# Editing a minibinder against a Streptomyces DUF6624 domain-containing protein

Target sequence: MEHRTADTSPAGPLQAGAEPCASEPLLRPHLARELIAAAEQASTHWSRRIRHQLAAIEVGQARHADHANGRLLGRILAEHGWHGHRLVGREGCRAAWQLALHADDDLNVQRAAARLLHCAVQDDDAPAVQWAHLHDRVLISTGRPQEYGTQYLLTADAVERYPVREPDGLDTRRSRLGLPPAADTISALRRRLALAAAHPDTGDTVVLTPLASAA

Starting binder, 70 residues: MSFLKFFNKKKEELTEEEIKELKELYKKNKKEAKEDDDEDAKRFLEWMRKFGKKLGKYKIFKEVDEEEDE

Co-folded model of the target and the binder:
Amino acid sequence: MEHRTADTSPAGPLQAGAEPCASEPLLRPHLARELIAAAEQASTHWSRRIRHQLAAIEVGQARHADHANGRLLGRILAEHGWHGHRLVGREGCRAAWQLALHADDDLNVQRAAARLLHCAVQDDDAPAVQWAHLHDRVLISTGRPQEYGTQYLLTADAVERYPVREPDGLDTRRSRLGLPPAADTISALRRRLALAAAHPDTGDTVVLTPLASAA
Amino acid sequence: MSFLKFFNKKKEELTEEEIKELKELYKKNKKEAKEDDDEDAKRFLEWMRKFGKKLGKYKIFKEVDEEEDE
């Protein structure tokens, strides 16, 4: 009986939540690659749009691409449910989340995604912060104030937060999910826009979802 | 229908059906603000009116306000 040799590593602090073992398995590695590829292809136009680097024709093309990705996401959700960390890994889960956030043409897909992502959070299979962003997106898409203050309107020269429910409790609700204070988030968004130095004349108003820094 | 179409479409690109849906959302928020004395709904209405003016779409909401004065 051969054994992993004298692996008597000290019982000291184990590596916190082992990094995925080599070969430890995403249950759906091909699906993870598909989601990641779709988000990578779209991330170019998402980034350029918030930096005002898209011409009007390119904005239309970006909307068509996001619509097509919404249809893809709807099919995947129907077949597999939410694509949490066990199924597609952290990168695949983040990719699916980004696609859902940009699926504005299909509110039914965004609602389904938010419900399924919430279930995955309850099973410790997805980040609560990702759910909070998608939950807020669904709220503003239905004409309701947001709960966690994650959604912003980007105009040519300003960032404005969509209205928030019960604003005196906002940072308490945010801190329960590990979100930074709302003031820090809007400051970071304004700094990103200033660094982009995009020329202001796209003429477009873009609903902005702040990307959470590494959660 | 997604309220975000209010921001993603120019006024002339909105269909009659989309305008009707936007009016119904506006009416719903006005009702909740008034009948429930809901400060969150009042803030949301002020925000909708502000951006209606910025985007040249305020007349959609003004028509609702005028209809309710009957």

The starting binder meets the DUF6624 protein mainly through its first and third helices. The first lies against the target's Ile140, Ser141 and Val207, and the third runs across Glu160, Tyr162, Pro163 and the loop around Glu166. Below, residues numbered above 70 belong to the target, as does Arg63; all others are the binder's.

All structures here are computed, and every verdict on binding is drawn from those models, not from measurement. Each round edits the incumbent, the best design so far, and is judged against it.

## Round 1

Two edits in the third helix take aspartate 40 to glutamine and phenylalanine 51 to arginine. Asp40 lies against the target's Arg165 and hydrogen-bonds to the backbone of Glu166, while Phe51 rests on Leu153 and Glu160. The variant is predicted to bind far more weakly. It has no reliable placement on the target, and either edit could be responsible.

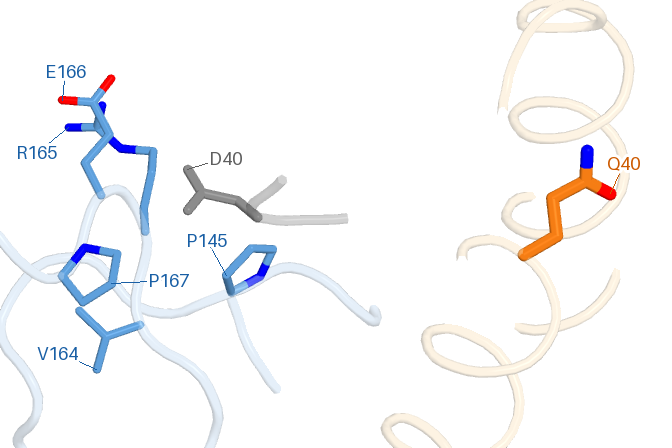
Aspartate 40 to glutamine near Arg165 and Glu166, overlaid on the incumbent's pose, with the old side chain gray, the new one orange and target residues blue. Only one of the repeated predictions is pictured each time, with dashes for its possible hydrogen bonds; the text follows the consensus of the predictions, so the two can differ.

## Round 2

The edit is tryptophan 47 to leucine, at a third-helix position that covers the target's Tyr162 and Pro163. Predicted binding is greatly reduced. No dependable pose emerges, perhaps because leucine cannot replace the broad indole face.

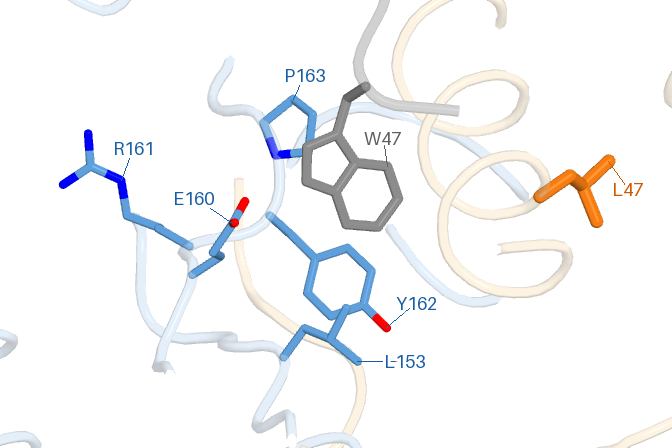
Tryptophan 47 to leucine beside Tyr162 and Pro163, overlaid on the incumbent's pose.

## Round 3

In the first helix, the edit takes phenylalanine 7 to leucine. The ring touches the target's Leu153, Tyr162 and Val207. The variant is predicted to bind more tightly and becomes the incumbent. Leu7 keeps only Leu153, and Lys50 loses a salt bridge to Glu160, but Phe44 gains Pro145, and Phe51 and Leu55 reach Val206. The smaller side chain may let the helices settle more favorably.

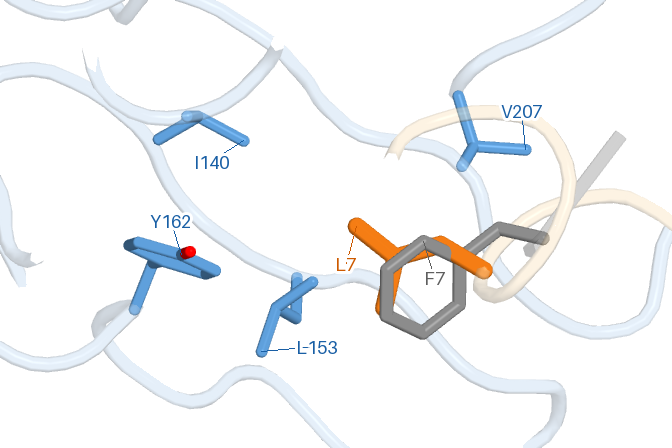
Phenylalanine 7 to leucine among Leu153, Tyr162 and Val207.

## Round 4

This round changes serine 2 to lysine and leucine 4 to phenylalanine. Ser2, in a loop, grazes the target's Asp104 and Ser141; Leu4, in the first helix, contacts both and Leu208. The pair is predicted to diminish binding and is dropped. Lys2 remains peripheral and Phe4 adds Arg137, Ile140 and Val207, but the binder's contacts with Val206 disappear. The ring may displace the binder, although neither edit is isolated.

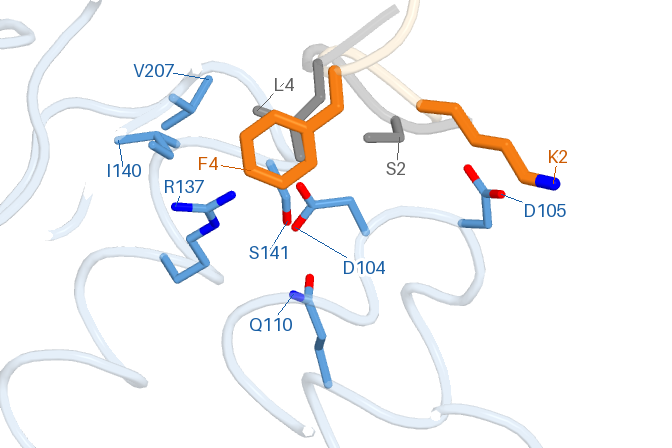
Leucine 4 to phenylalanine and serine 2 to lysine, with Asp104, Ile140 and Ser141.

## Round 5

The third helix receives phenylalanine 44 to valine and leucine 55 to arginine. Phe44 spans the target's Gly143 to Pro145, Tyr162 and Pro163, and Leu55 touches Val206. Predicted binding is improved, and both edits are carried forward. Val44 keeps all those partners except Gly143, Arg55 hydrogen-bonds to the backbone of Gly203, and Leu7 now reaches Tyr162. Closer seating or the new hydrogen bond could explain the gain.

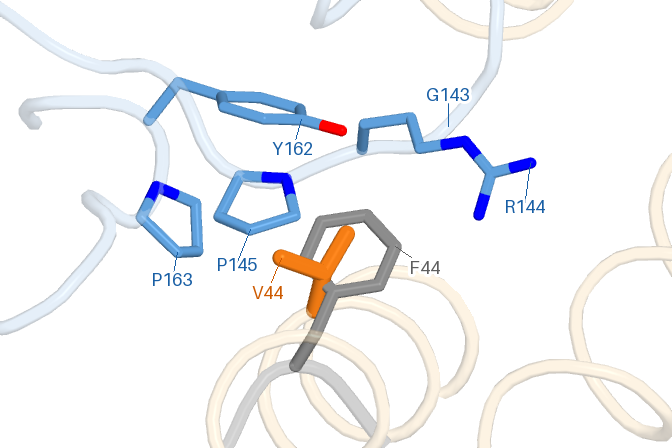
Phenylalanine 44 to valine beside Pro145, Tyr162 and Pro163.

## Round 6

The edit takes lysine 27 to arginine in the second helix, where the lysine has no persistent target contact. Predicted binding is essentially unchanged, so the incumbent stays. Arginine likewise finds no partner and preserves the charge, which probably explains the indifference.

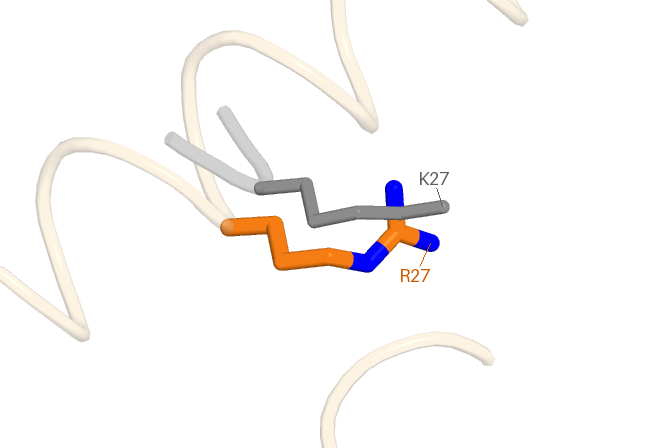
Lysine 27 to arginine, with no target residue near enough to draw.

## Round 7

Next comes aspartate 40 to alanine. In the incumbent, Asp40 touches the target's Pro145 and Arg165 and bonds to the Glu166 backbone. The edit is predicted to be severely damaging. Ala40 retains only Pro145, and the first helix also loses contacts, suggesting that the carboxylate helps position the whole binder.

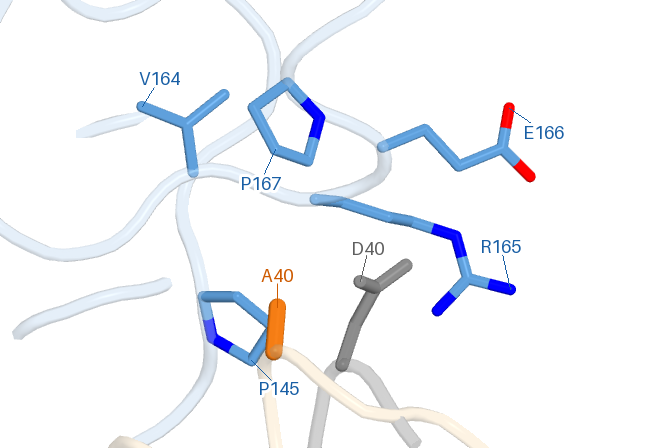
Aspartate 40 to alanine near Pro145, Arg165 and Glu166.

## Round 8

The edits are phenylalanine 3 to histidine and aspartate 40 to methionine. Phe3, in the first helix, covers the target's Ser141 to Gly143 and forms a backbone-to-backbone hydrogen bond with Ser141; Asp40 holds the Glu166 loop. Together they are predicted to diminish binding sharply. The pose becomes uncertain, and since losing Asp40 could suffice, little can be said about histidine.

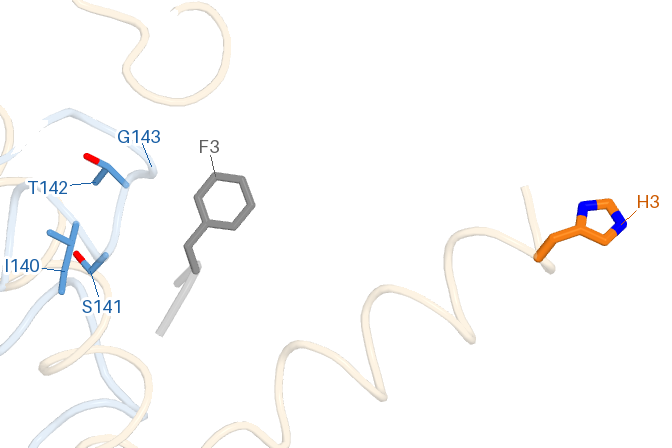
Phenylalanine 3 to histidine beside Ser141, Thr142 and Gly143, overlaid on the incumbent's pose.

## Round 9

This round takes glutamate 13 to arginine and leucine 25 to valine. Glu13, in a loop, forms a salt bridge with the target's Arg63, and Leu25, in the second helix, touches Thr142. Much weaker binding is predicted, with no trustworthy pose. Arg13 may repel Arg63, but valine is shorter and less suited to helices, so the cause is unresolved.

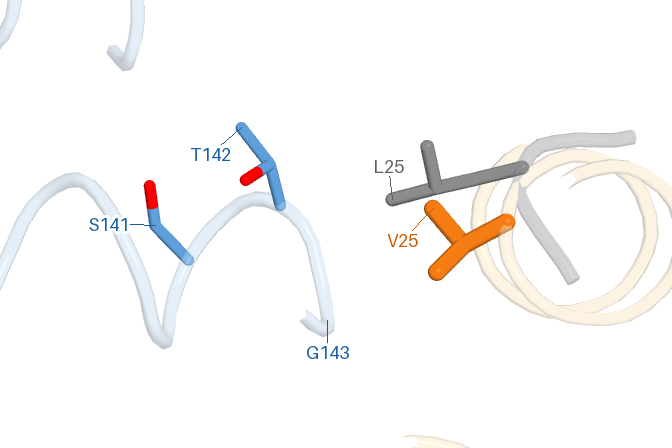
Leucine 25 to valine near Thr142, overlaid on the incumbent's pose.

## Round 10

Here glutamate 13 to arginine accompanies aspartate 40 to glycine. The two acids engage the target's Arg63 and Glu166 loop, respectively. The combination is predicted to be very harmful. The binder finds no convincing placement, plausibly because two separate polar attachments go at once.

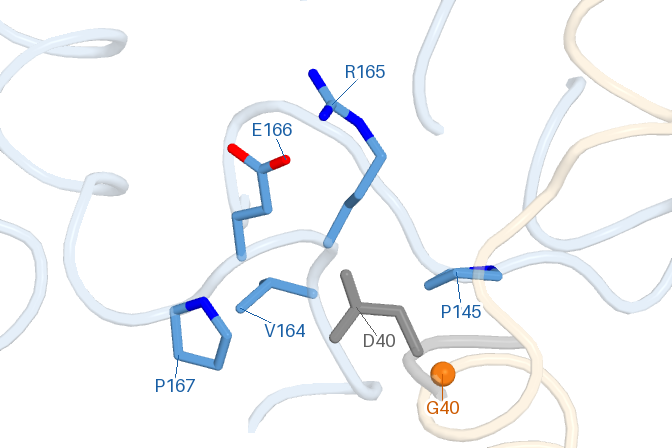
Aspartate 40 to glycine near Arg165 and Glu166.

## Round 11

The edit is tryptophan 47 to leucine, now in the current incumbent. Trp47 contacts the target's Leu153, Glu160, Tyr162 and Pro163, and hydrogen-bonds to Glu160. This variant is predicted to bind much more weakly. Leu47 keeps only Tyr162 and Pro163, the binder shifts, and Leu7 loses Leu153 and Tyr162. Leucine's poor showing in both backgrounds suggests that the site needs a large, flat side chain.

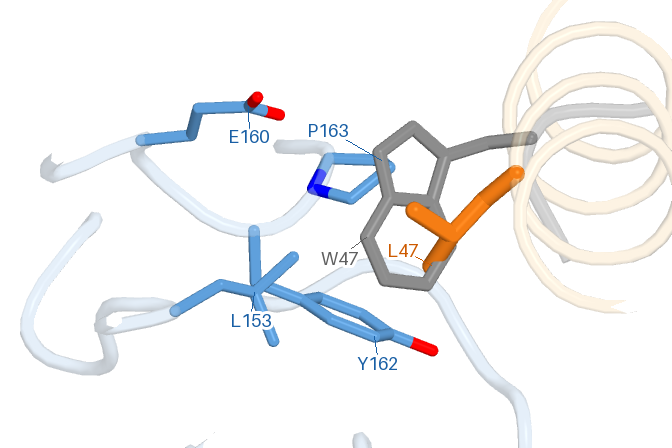
Tryptophan 47 to leucine among Leu153, Glu160, Tyr162 and Pro163.

## Round 12

The edits take glutamate 32 to isoleucine and phenylalanine 51 to leucine. Glu32, in the second helix, forms a salt bridge with the target's Arg144, and Phe51 rests on Leu153 and Thr205. Predicted binding is heavily reduced. Ile32 has no lasting partner and Leu51 only brushes Leu153. Lost charge pairing, thinner packing or both may be responsible.

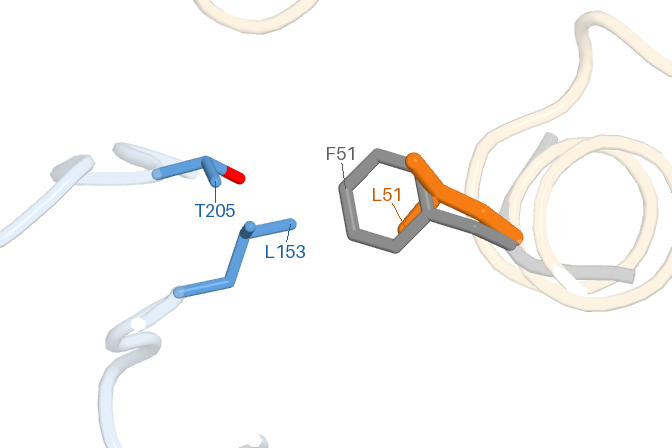
Phenylalanine 51 to leucine beside Leu153 and Thr205.

## Round 13

A single edit takes aspartate 40 to tyrosine, at the contact with the target's Pro145, Arg165 and Glu166. It is predicted to be highly damaging. No reliable pose remains. With small alanine and large tyrosine both faring badly, the missing carboxylate is a likelier explanation than size alone.

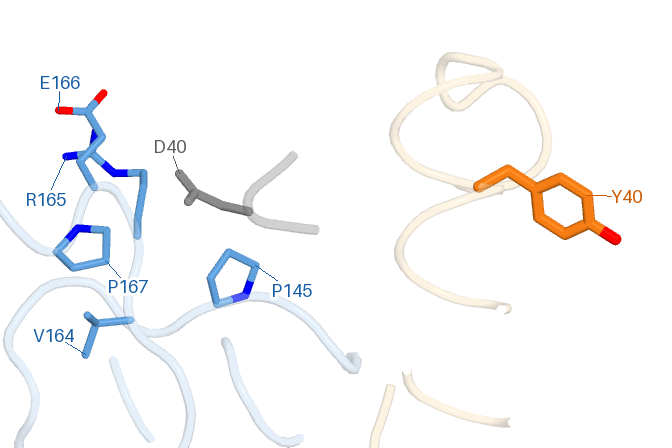
Aspartate 40 to tyrosine near Pro145, Arg165 and Glu166, overlaid on the incumbent's pose.

## Round 14

The edit is methionine 48 to asparagine, where the third helix meets the target's Tyr162. Binding is predicted to weaken greatly. Asn48 makes no sustained target contact, and the binder adopts a different pose. A short polar amide probably cannot replace methionine's hydrophobic reach, and may also destabilize the helix.

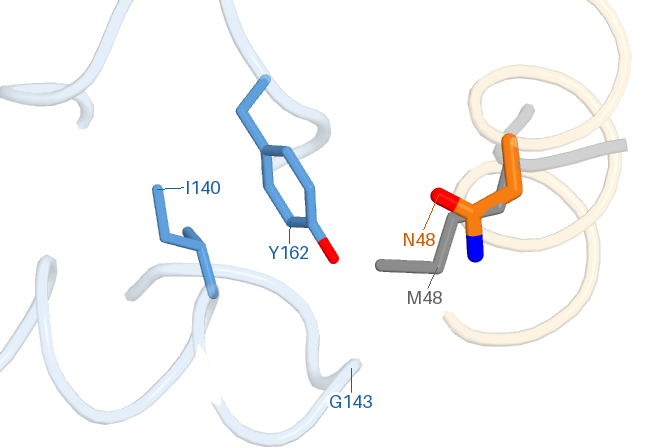
Methionine 48 to asparagine near Ile140, Gly143 and Tyr162.

## Round 15

In the loop after the first helix, the edit takes lysine 11 to tyrosine. The lysine has no regular target partner. The edit is predicted to boost binding and joins the incumbent. Tyr11 has no such partner either; elsewhere, Arg55 gains Thr155 and Leu25 loses Thr142. These contacts do not explain the improvement.

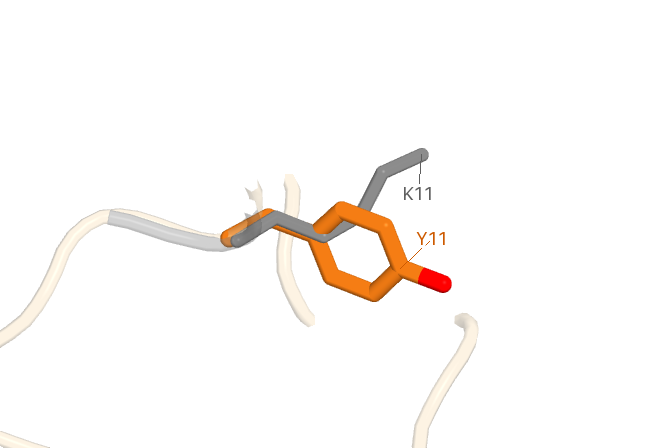
Lysine 11 to tyrosine, with no target residue near enough to draw.

## Round 16

The edits are leucine 4 to isoleucine and aspartate 40 to serine. Leu4 sits among the target's Asp104, Arg137, Ile140, Ser141 and Val207, while Asp40 bonds to the Glu166 backbone. The variant is predicted to bind far more weakly. Ile4 loses Val207, and Ser40 still touches Pro145 and Arg165 but lacks the hydrogen bond. That loss fits the earlier rounds, though isoleucine may contribute.

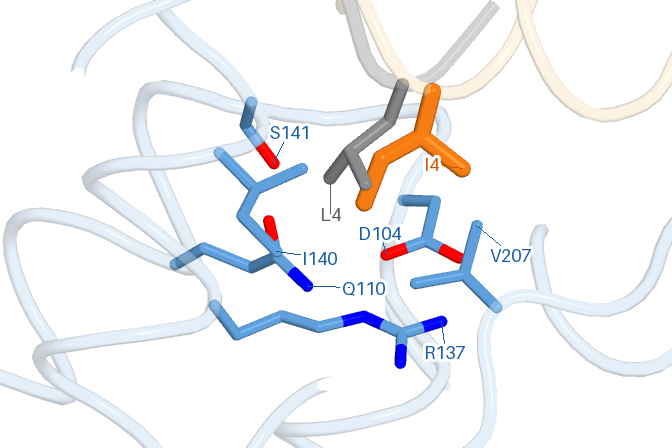
Leucine 4 to isoleucine among Asp104, Ile140, Ser141 and Val207.

## The best design and what the target favors

The best design arises in round 15 and carries Leu7, Tyr11, Val44 and Arg55. Its interface is modelled with confidence, and it is predicted to bind far more tightly than the starting binder.

Final sequence: MSFLKFLNKKYEELTEEEIKELKELYKKNKKEAKEDDDEDAKRVLEWMRKFGKKRGKYKIFKEVDEEEDE

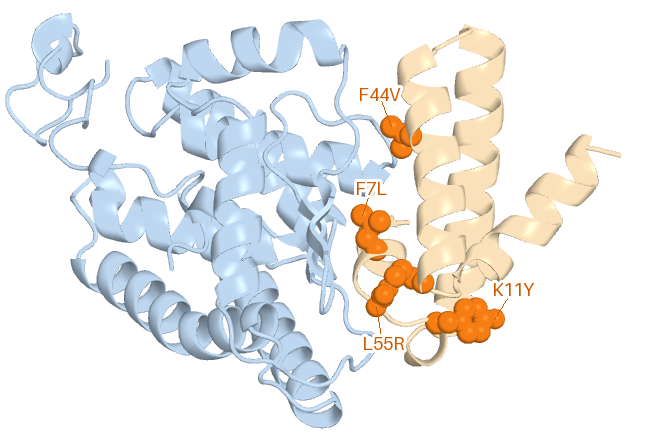
The final complex, with the target pale blue, the binder pale orange and side chains that differ from the start as orange spheres.

The predictions most clearly favor three residues in the binder's third helix, each tested by single edits: aspartate at 40 to engage the Glu166 backbone beside Arg165, tryptophan at 47 to cover Tyr162 and Pro163, and hydrophobic methionine at 48 against Tyr162. In the first helix, they prefer leucine to phenylalanine at 7, facing Leu153. Tyrosine at 11 helps for reasons that remain unclear.

Evidence from paired edits is less certain. It supports valine at 44 together with arginine at 55, and argues for retaining Phe3, Leu4, Leu25 and Phe51 for packing, along with Glu13 and Glu32 opposite the target's Arg63 and Arg144. The models discourage replacing Asp40, shrinking Trp47, putting a short polar residue at 48, or assuming that a larger hydrophobic side chain always fits better.